Mutating a nanobody against a Pyrococcus DUF3783 protein

The starting design is a nanobody modelled against a DUF3783 domain-containing protein from Pyrococcus. Residues are numbered sequentially along each chain, not by an antibody convention.

Target: MRILAIGFSDSEVEKLRELVGDVVCIPEYCKDLVVEEIIQRDSLEGRCDWHFQRFIIIHGASSEEIKKIIKTVKTAFNNVIFAVTTPISLTWRLEELLNELIREHQYFMAMKSFKLG

Starting nanobody: QVQLVESGGGLVQAGGSLRLSCGASGTLGIIDVMGWYRQASGKQRELVASISLDGTTDYADSVKGRFTISRDNAKNTVYLQMNSLKPEDTAVYYCKATLLGYDPEPDYWGQGTQVTVSS

A model of the two together, with the target as the first chain:
């Protein structure tokens, strides 16, 4: 299991690690890399606060672990996009994946506001 | 855009069996609850069975022991095995999926598949 974080400051990453365990802070230079390559790396250096949007991407977790991670992270952070890796998304460049996640999130947020208004 | 595609409906004799499938596509989000609802002519839509991401199931009393829900999380697909079918099971069966990680969690519905049980 790997938990990838983007859009979190160093202190926020420390908080994430307290909440959910080992979290990989994904630096900006990974944005042109394929997601599977990023996941296979033993270590990454740099900061992950380079994105305006918070992302948590979960790889290789059980269904129970996924729900626990999401529930736990939501106790401390707002405006987080959660995703799991799939055989298809593993083949994408990170930047492509993040852009698509933002587009989908904006669509749902627009629908939520419309329905509530 | 999220799409739910149902299949497996049709005409079957009472006492027979059908297996419904529903595949979810067009989302990178995490799908938590998937389930089946049905609506008979002139009646309200009712829950038949649901299954959450962790495998927790819920069944309407009228189908317990006859219907089994299952899912393939890797394919985002839910199945409904319907055994010992009765004429009162005749309805349009709708797939529903709820995405995780939003507040409130958004729901999506399929277009429905007709199940007709002849006596």
């Amino acid at each position: 299991m790997r938990i990838l974080a983007i859009g979190f400051s160093d202190s926020e990453v420390e908080k994430l690690r307290e909440l959910v365990g080992d979290v990989v802070c994904i630096p900006e230079y990974c944005k042109d890399l394929v997601v599977e390559e990023i996941i296979q790396r033993d270590s990454l250096e740099g900061r992950c606060d380079w994105h305006f949007q918070r992302f948590i991407i979960i790889h290789g977790a059980s269904s129970e672990e996924i729900k626990k991670i999401i529930k736990t992270v939501k106790t401390a952070f707002n405006n987080v996009i959660f995703a799991v890796t799939t055989p298809i998304s593993l083949t994408w460049r990170l930047e492509e994946l993040l852009n698509e996640l933002i587009r989908e999130h904006q669509y749902f947020m627009a629908m939520k506001s419309f329905k509530l208004g | 855009q999220v799409q739910l595609v149902e299949s497996g409906g049709g005409l079957v004799q009472a006492g027979g069996s059908l297996r419904l499938s529903c595949g979810a596509s067009g989302t990178l989000g995490i799908i938590d609850v998937m389930g089946w609802y049905r609506q008979a002519s002139g009646k309200q839509r009712e829950l038949v069975a649901s299954i959450s991401l962790d495998g927790t199931t819920d069944y309407a009393d009228s189908v317990k022991g006859r219907f089994t829900i299952s899912r393939d999380n890797a394919k985002n697909t839910v199945y409904l095995q319907m055994n010992s079918l009765k004429p009162e099971d005749t309805a349009v069966y709708y797939c529903k999926a709820t995405l995780l990680g939003y507040d409130p969690e958004p729901d999506y519905w399929g277009q429905g598949t007709q199940v007709t049980v002849s006596s």

All structures and binding outcomes here are computational estimates, and none has been measured.

The nanobody engages the target with all three binding loops. In CDR1, Leu28 rests against target Trp92, Leu97, Glu100 and Leu101, while Ile30 lies between target Ile66, on a helix, and the strand from Phe82 to Val84. Asp32, together with Asp54 of CDR2, forms salt bridges with target Lys67. CDR3 covers target Ile70 and gathers around the helix bearing target Phe108. Each variant is compared with the incumbent, the best design so far, and mutations always refer to the nanobody.

1. Mutating leucine 28 to alanine, glycine 101 to serine and tyrosine 102 to leucine seems unfavorable to predicted binding. The variant has no reliable pose. Alanine may be too short for the hydrophobic patch around target Leu97, and leucine lacks the ring that lay against target His105 and Phe108, but the effects cannot be separated.

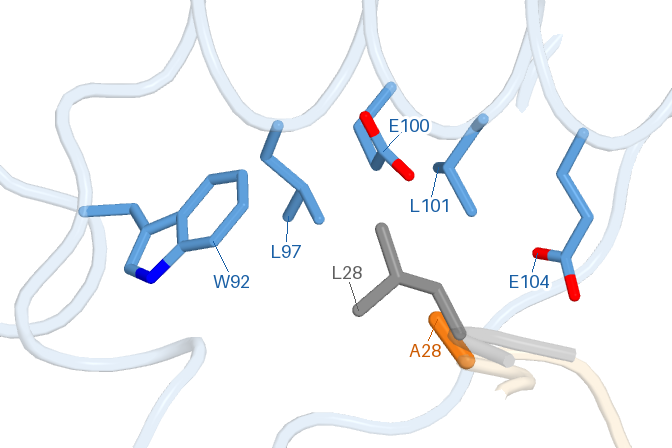
Leucine 28 to alanine near target Trp92, Leu97 and Leu101, with the old side chain gray, the new one orange and target residues blue. In every panel, a dashed line is a polar contact in that particular model; a bond that most other predictions lack is treated as absent in the text.

2. For leucine 53 to tyrosine with glycine 101 to aspartate, the model expects binding to fall. It cannot place the nanobody with confidence. Leu53 sat against target Ser63, Ile66 and Lys67, where a ring may be too bulky, while aspartate could bring charge near the nonpolar target Ile70, Val80 and Phe82.

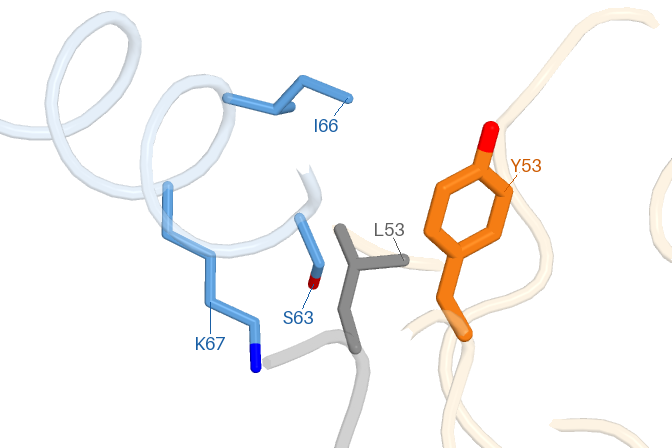
Leucine 53 to tyrosine beside target Ser63, Ile66 and Lys67.

3. Following tyrosine 108 to leucine, predicted binding is enhanced. Both side chains lie against target Phe108, so the contacts do not explain the gain. This variant becomes the incumbent.

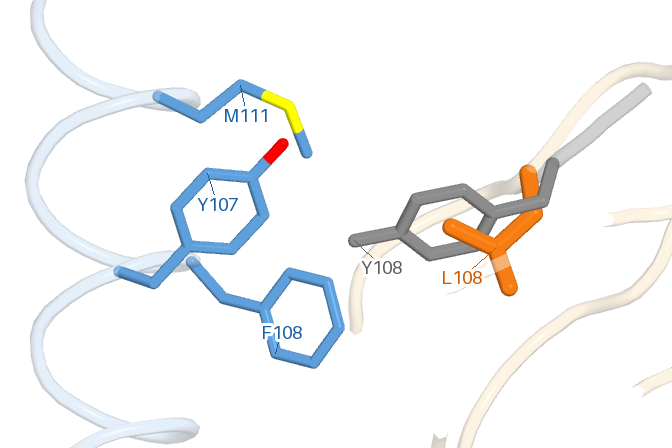
Tyrosine 108 to leucine beside target Tyr107, Phe108 and Met111.

4. The combination of glycine 29 to leucine, glycine 101 to threonine and tyrosine 102 to phenylalanine appears to favor binding in the model. Thr101 keeps a main-chain hydrogen bond with target Phe82 and adds another through its hydroxyl. Phe102 preserves the ring's packing, losing a hydrogen bond to target Glu104 while its backbone gains one to target Lys74. Leu29 only grazes the target, and CDR1 loses its bonds to target Glu104. No single mutation can take the credit, and all three are carried forward.

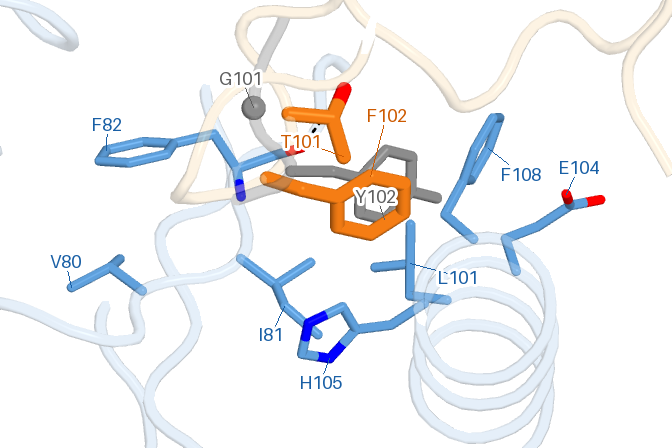
Tyrosine 102 to phenylalanine and glycine 101 to threonine near target Phe82, Glu104, His105 and Phe108.

5. With threonine 27 to leucine, leucine 28 to isoleucine and leucine 108 to arginine, binding is expected to fall sharply. Leu27 reaches target Ile88 and Arg108 meets target Tyr107, but Ile28 lacks leucine's contact with target Trp92. Asp32 also stops packing against target Lys67. The new contacts apparently fail to compensate.

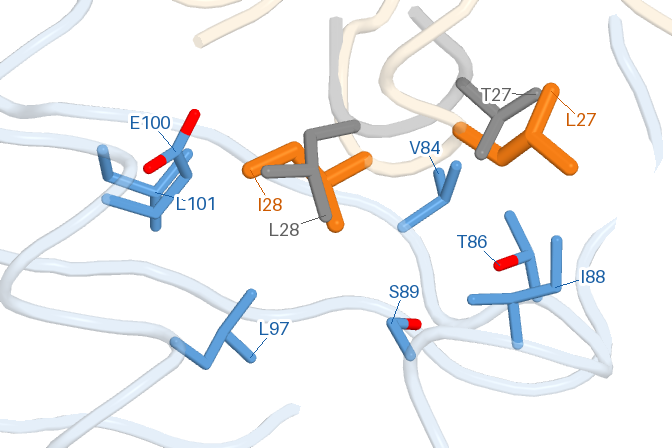
Leucine 28 to isoleucine and threonine 27 to leucine near target Ile88, Leu97 and Leu101.

6. After threonine 27 to serine, aspartate 32 to asparagine and phenylalanine 102 to tryptophan, predicted binding is greatly reduced. No dependable pose emerges. Neutral asparagine cannot keep the salt bridge to target Lys67, and tryptophan may crowd the space by target Ile81 and His105.

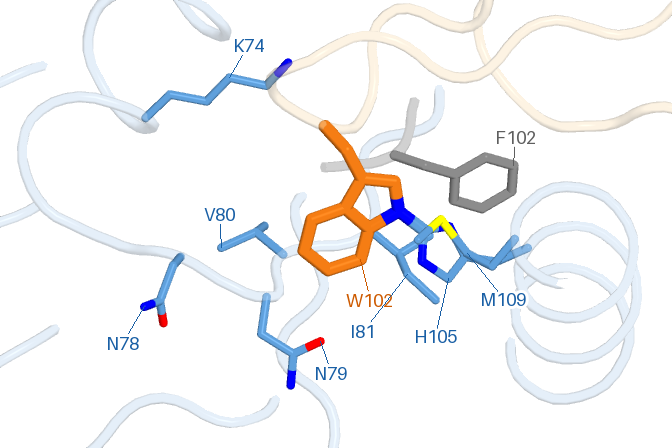
Phenylalanine 102 to tryptophan near target Lys74, Ile81 and His105.

7. Changing leucine 28 to serine, threonine 101 to glycine and glutamate 105 to aspartate seems favorable to predicted binding. The pose shifts. Ser28 trades hydrophobic packing for hydrogen bonds to the backbone of target Val84 and to target Ser89, while Leu29 settles against target Leu101. These gains plausibly outweigh the loss of Thr101's bonds to target Phe82 and Glu105's salt bridge to target Lys74. The three mutations enter the incumbent together.

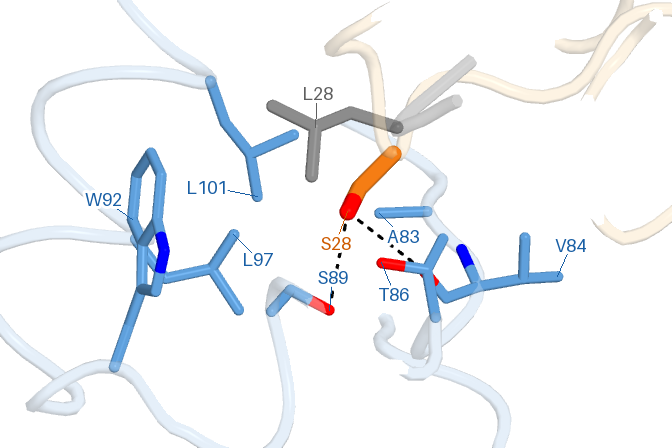
Leucine 28 to serine near target Val84, Ser89, Trp92 and Leu101.

8. For isoleucine 30 to valine, phenylalanine 102 to glutamine and leucine 108 to valine, the model expects a steep drop in binding. Val30 no longer reaches target Phe82 or Val84, and Gln102 keeps the backbone bond to target Lys74 but gives up packing against target His105 and Phe108. Val108 still meets target Phe108, so thinner packing at the other two sites is the likelier cause.

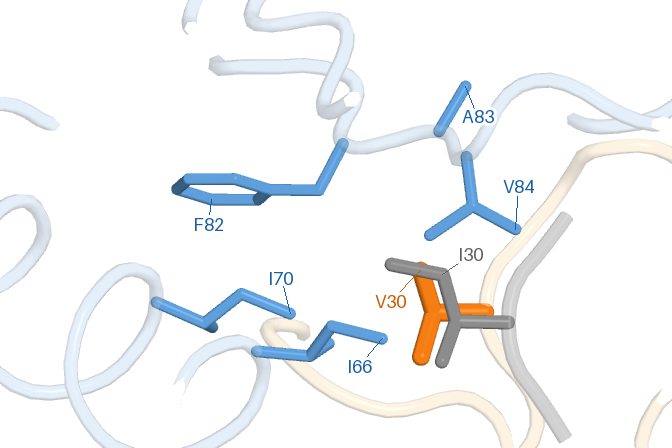
Isoleucine 30 to valine among target Ile66, Ile70, Phe82 and Val84.

9. Following glycine 26 to leucine and proline 106 to phenylalanine, predicted binding is reduced. Leu26 gains contact with target Phe108, and Phe106 spreads from that residue to target Met111 and Lys112. However, Ile30 loses target Ile70, which suggests that bulk at the rim may unseat the center.

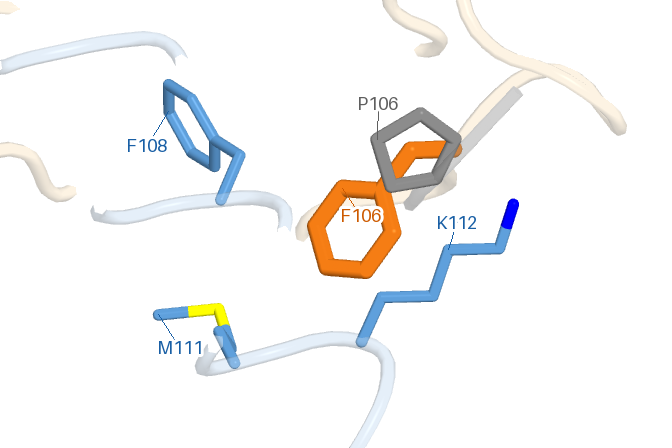
Proline 106 to phenylalanine beside target Phe108, Met111 and Lys112.

10. Mutating glycine 26 to tyrosine, aspartate 32 to glutamine and proline 106 to asparagine appears strongly unfavorable to modelled binding. The nanobody's placement becomes uncertain. Glutamine removes the charge that paired with target Lys67, and asparagine puts a polar group where proline lay against target Phe108. Either could contribute, as could the bulk of Tyr26.

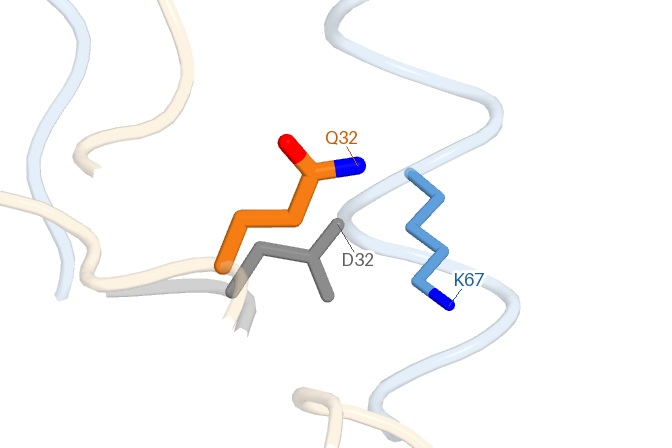
Aspartate 32 to glutamine beside target Lys67.

11. With leucine 29 to phenylalanine and leucine 99 to alanine, binding is expected to fall. Phe29 packs against target Glu104 and bonds to it through the backbone, but lacks leucine's contacts with target Leu101 and Phe108. Ala99 no longer reaches target Phe108 either, so lost hydrophobic cover is a plausible cause.

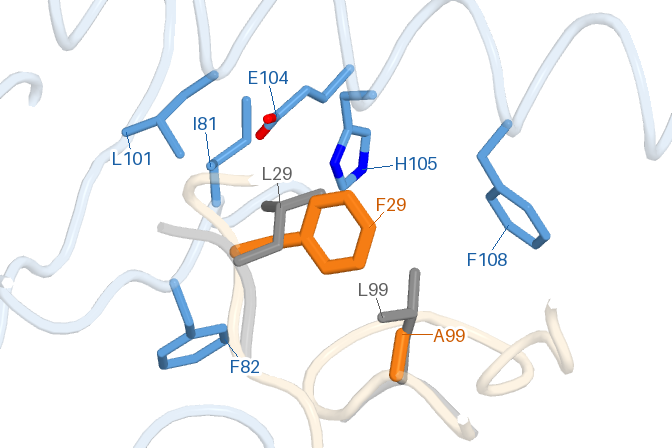
Leucine 29 to phenylalanine and leucine 99 to alanine near target Leu101, Glu104 and Phe108.

12. After isoleucine 30 to serine and proline 104 to glutamate, predicted binding is much reduced. The model settles on no trustworthy pose. Glutamate could in principle pair with target Lys112, which proline touched, but small, polar serine probably leaves the hydrophobic site between target Ile66, Ile70 and Phe82 unfilled.

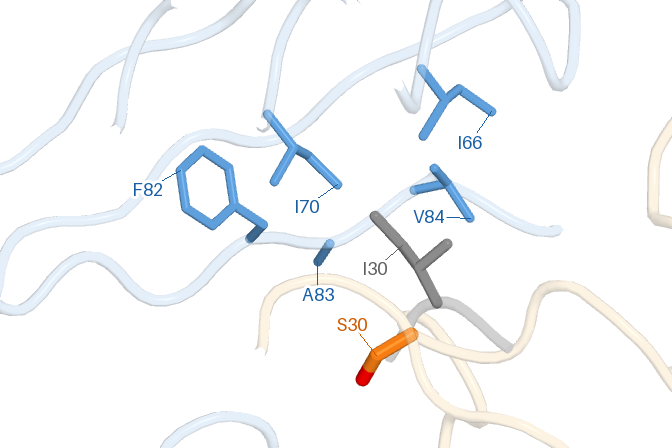
Isoleucine 30 to serine among target Ile66, Ile70, Phe82 and Val84.

13. Changing isoleucine 30 to methionine, glycine 101 to glutamate and aspartate 103 to glycine seems highly unfavorable to predicted binding. The pose is again unreliable. Methionine is hydrophobic but lacks isoleucine's branched shape, glutamate adds charge near target Ile70 and Val80, and glycine may loosen the backbone that bonded to target Lys112.

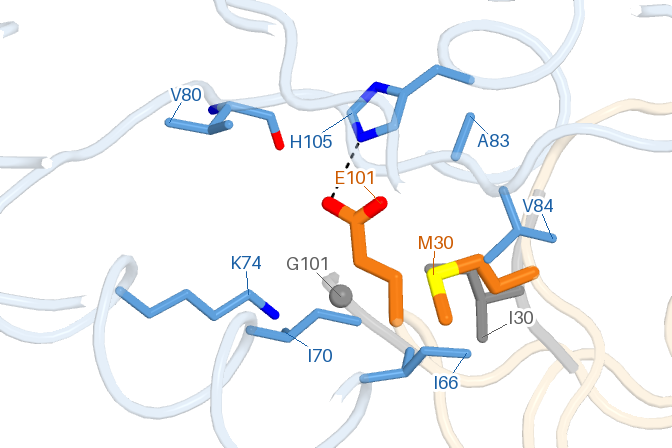
Isoleucine 30 to methionine and glycine 101 to glutamate near target Ile66, Ile70, Lys74 and Val80.

14. For aspartate 58 to asparagine with leucine 108 to tyrosine, the model expects binding to rise. Position 58 makes no lasting contact before or after, and Tyr108 meets target Phe108 as leucine did. At the N-terminus, Gln1 gains a backbone bond to target Glu104 and Val2 reaches target Tyr107, which may help. Both mutations are kept. Since this reverses the mutation of variant 3, neither residue is clearly superior at 108.

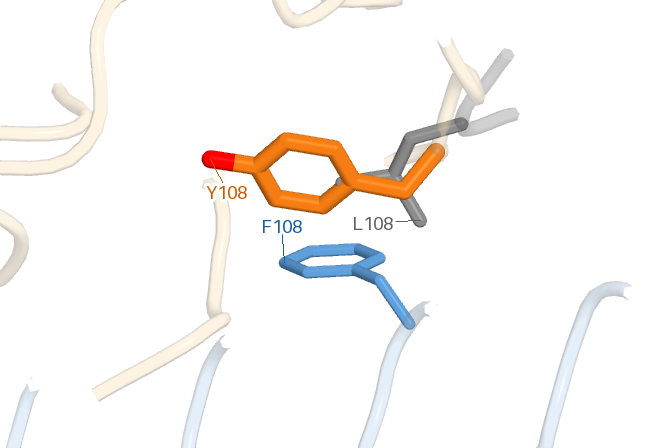
Leucine 108 to tyrosine beside target Phe108.

15. Following leucine 29 to histidine, aspartate 32 to glutamate and aspartate 54 to tyrosine, predicted binding is sharply reduced. No convincing pose is found. Histidine is more polar than the leucine that lay against target Leu101 and Phe108. Glutamate keeps the charge but may be too long to pair well with target Lys67, and Tyr54 adds bulk nearby.

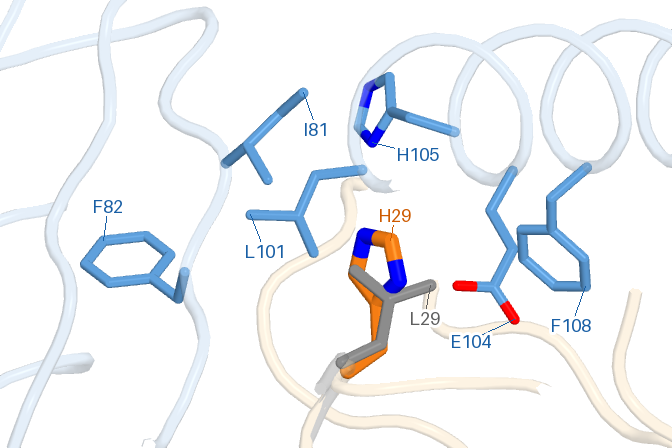
Leucine 29 to histidine near target Leu101, Glu104 and Phe108.

16. The combination of leucine 53 to glutamine, leucine 100 to methionine and phenylalanine 102 to tyrosine appears very unfavorable to modelled binding. Gln53 gains a backbone bond to target Ser63 but loses target Ile66. Met100 keeps leucine's partners, and Tyr102 adds a hydrogen bond to target His105. Gln1 and Val2 also lose contacts with the helix bearing target Phe108, so the new bonds seem not to repay the lost packing.

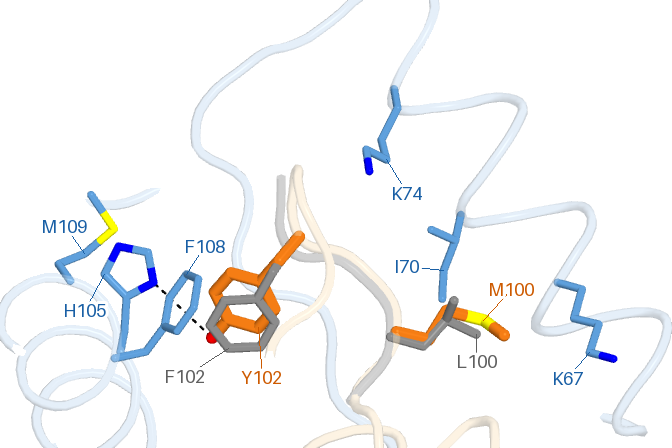
Phenylalanine 102 to tyrosine and leucine 100 to methionine near target Lys67, Ile70, His105 and Phe108.

The best design overall is variant 14, which has a confidently modelled interface and is predicted to bind far better than the start. It differs from the start by Ser28, Leu29, Asn58, Phe102 and Asp105.

Final nanobody: QVQLVESGGGLVQAGGSLRLSCGASGTSLIIDVMGWYRQASGKQRELVASISLDGTTNYADSVKGRFTISRDNAKNTVYLQMNSLKPEDTAVYYCKATLLGFDPDPDYWGQGTQVTVSS

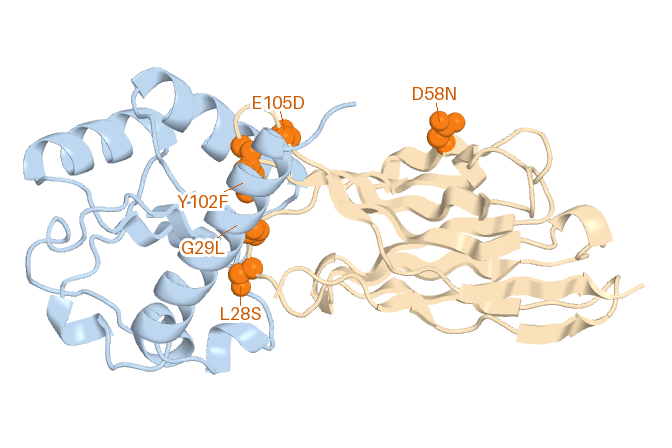
The whole final complex, with the target pale blue, the nanobody pale orange and side chains that differ from the start as orange spheres.

Because most mutations come in groups, the preferences at single positions are inferences. The predictions favor well-fitted hydrophobic side chains at two sites. At the first, Ile30 fills the space between target Ile66, Ile70 and the Phe82 strand, flanked by Leu53 and Leu100. At the second, Leu29, Leu99, Phe102, Pro106 and a leucine or tyrosine at 108 surround target Phe108. Polar contacts complete the fit: Asp32 pairs with target Lys67, and Ser28 can bond to target Val84 and Ser89 when Leu29 covers target Leu101.

The predictions argue against replacing Ile30 or Asp32, even conservatively, against losing the ring at 102, and against an acidic residue at 101, where glycine and threonine both appear in improved designs. They also caution against bulk at 26 and 106, and against adding hydrogen bonds at the expense of hydrophobic packing at those two main sites.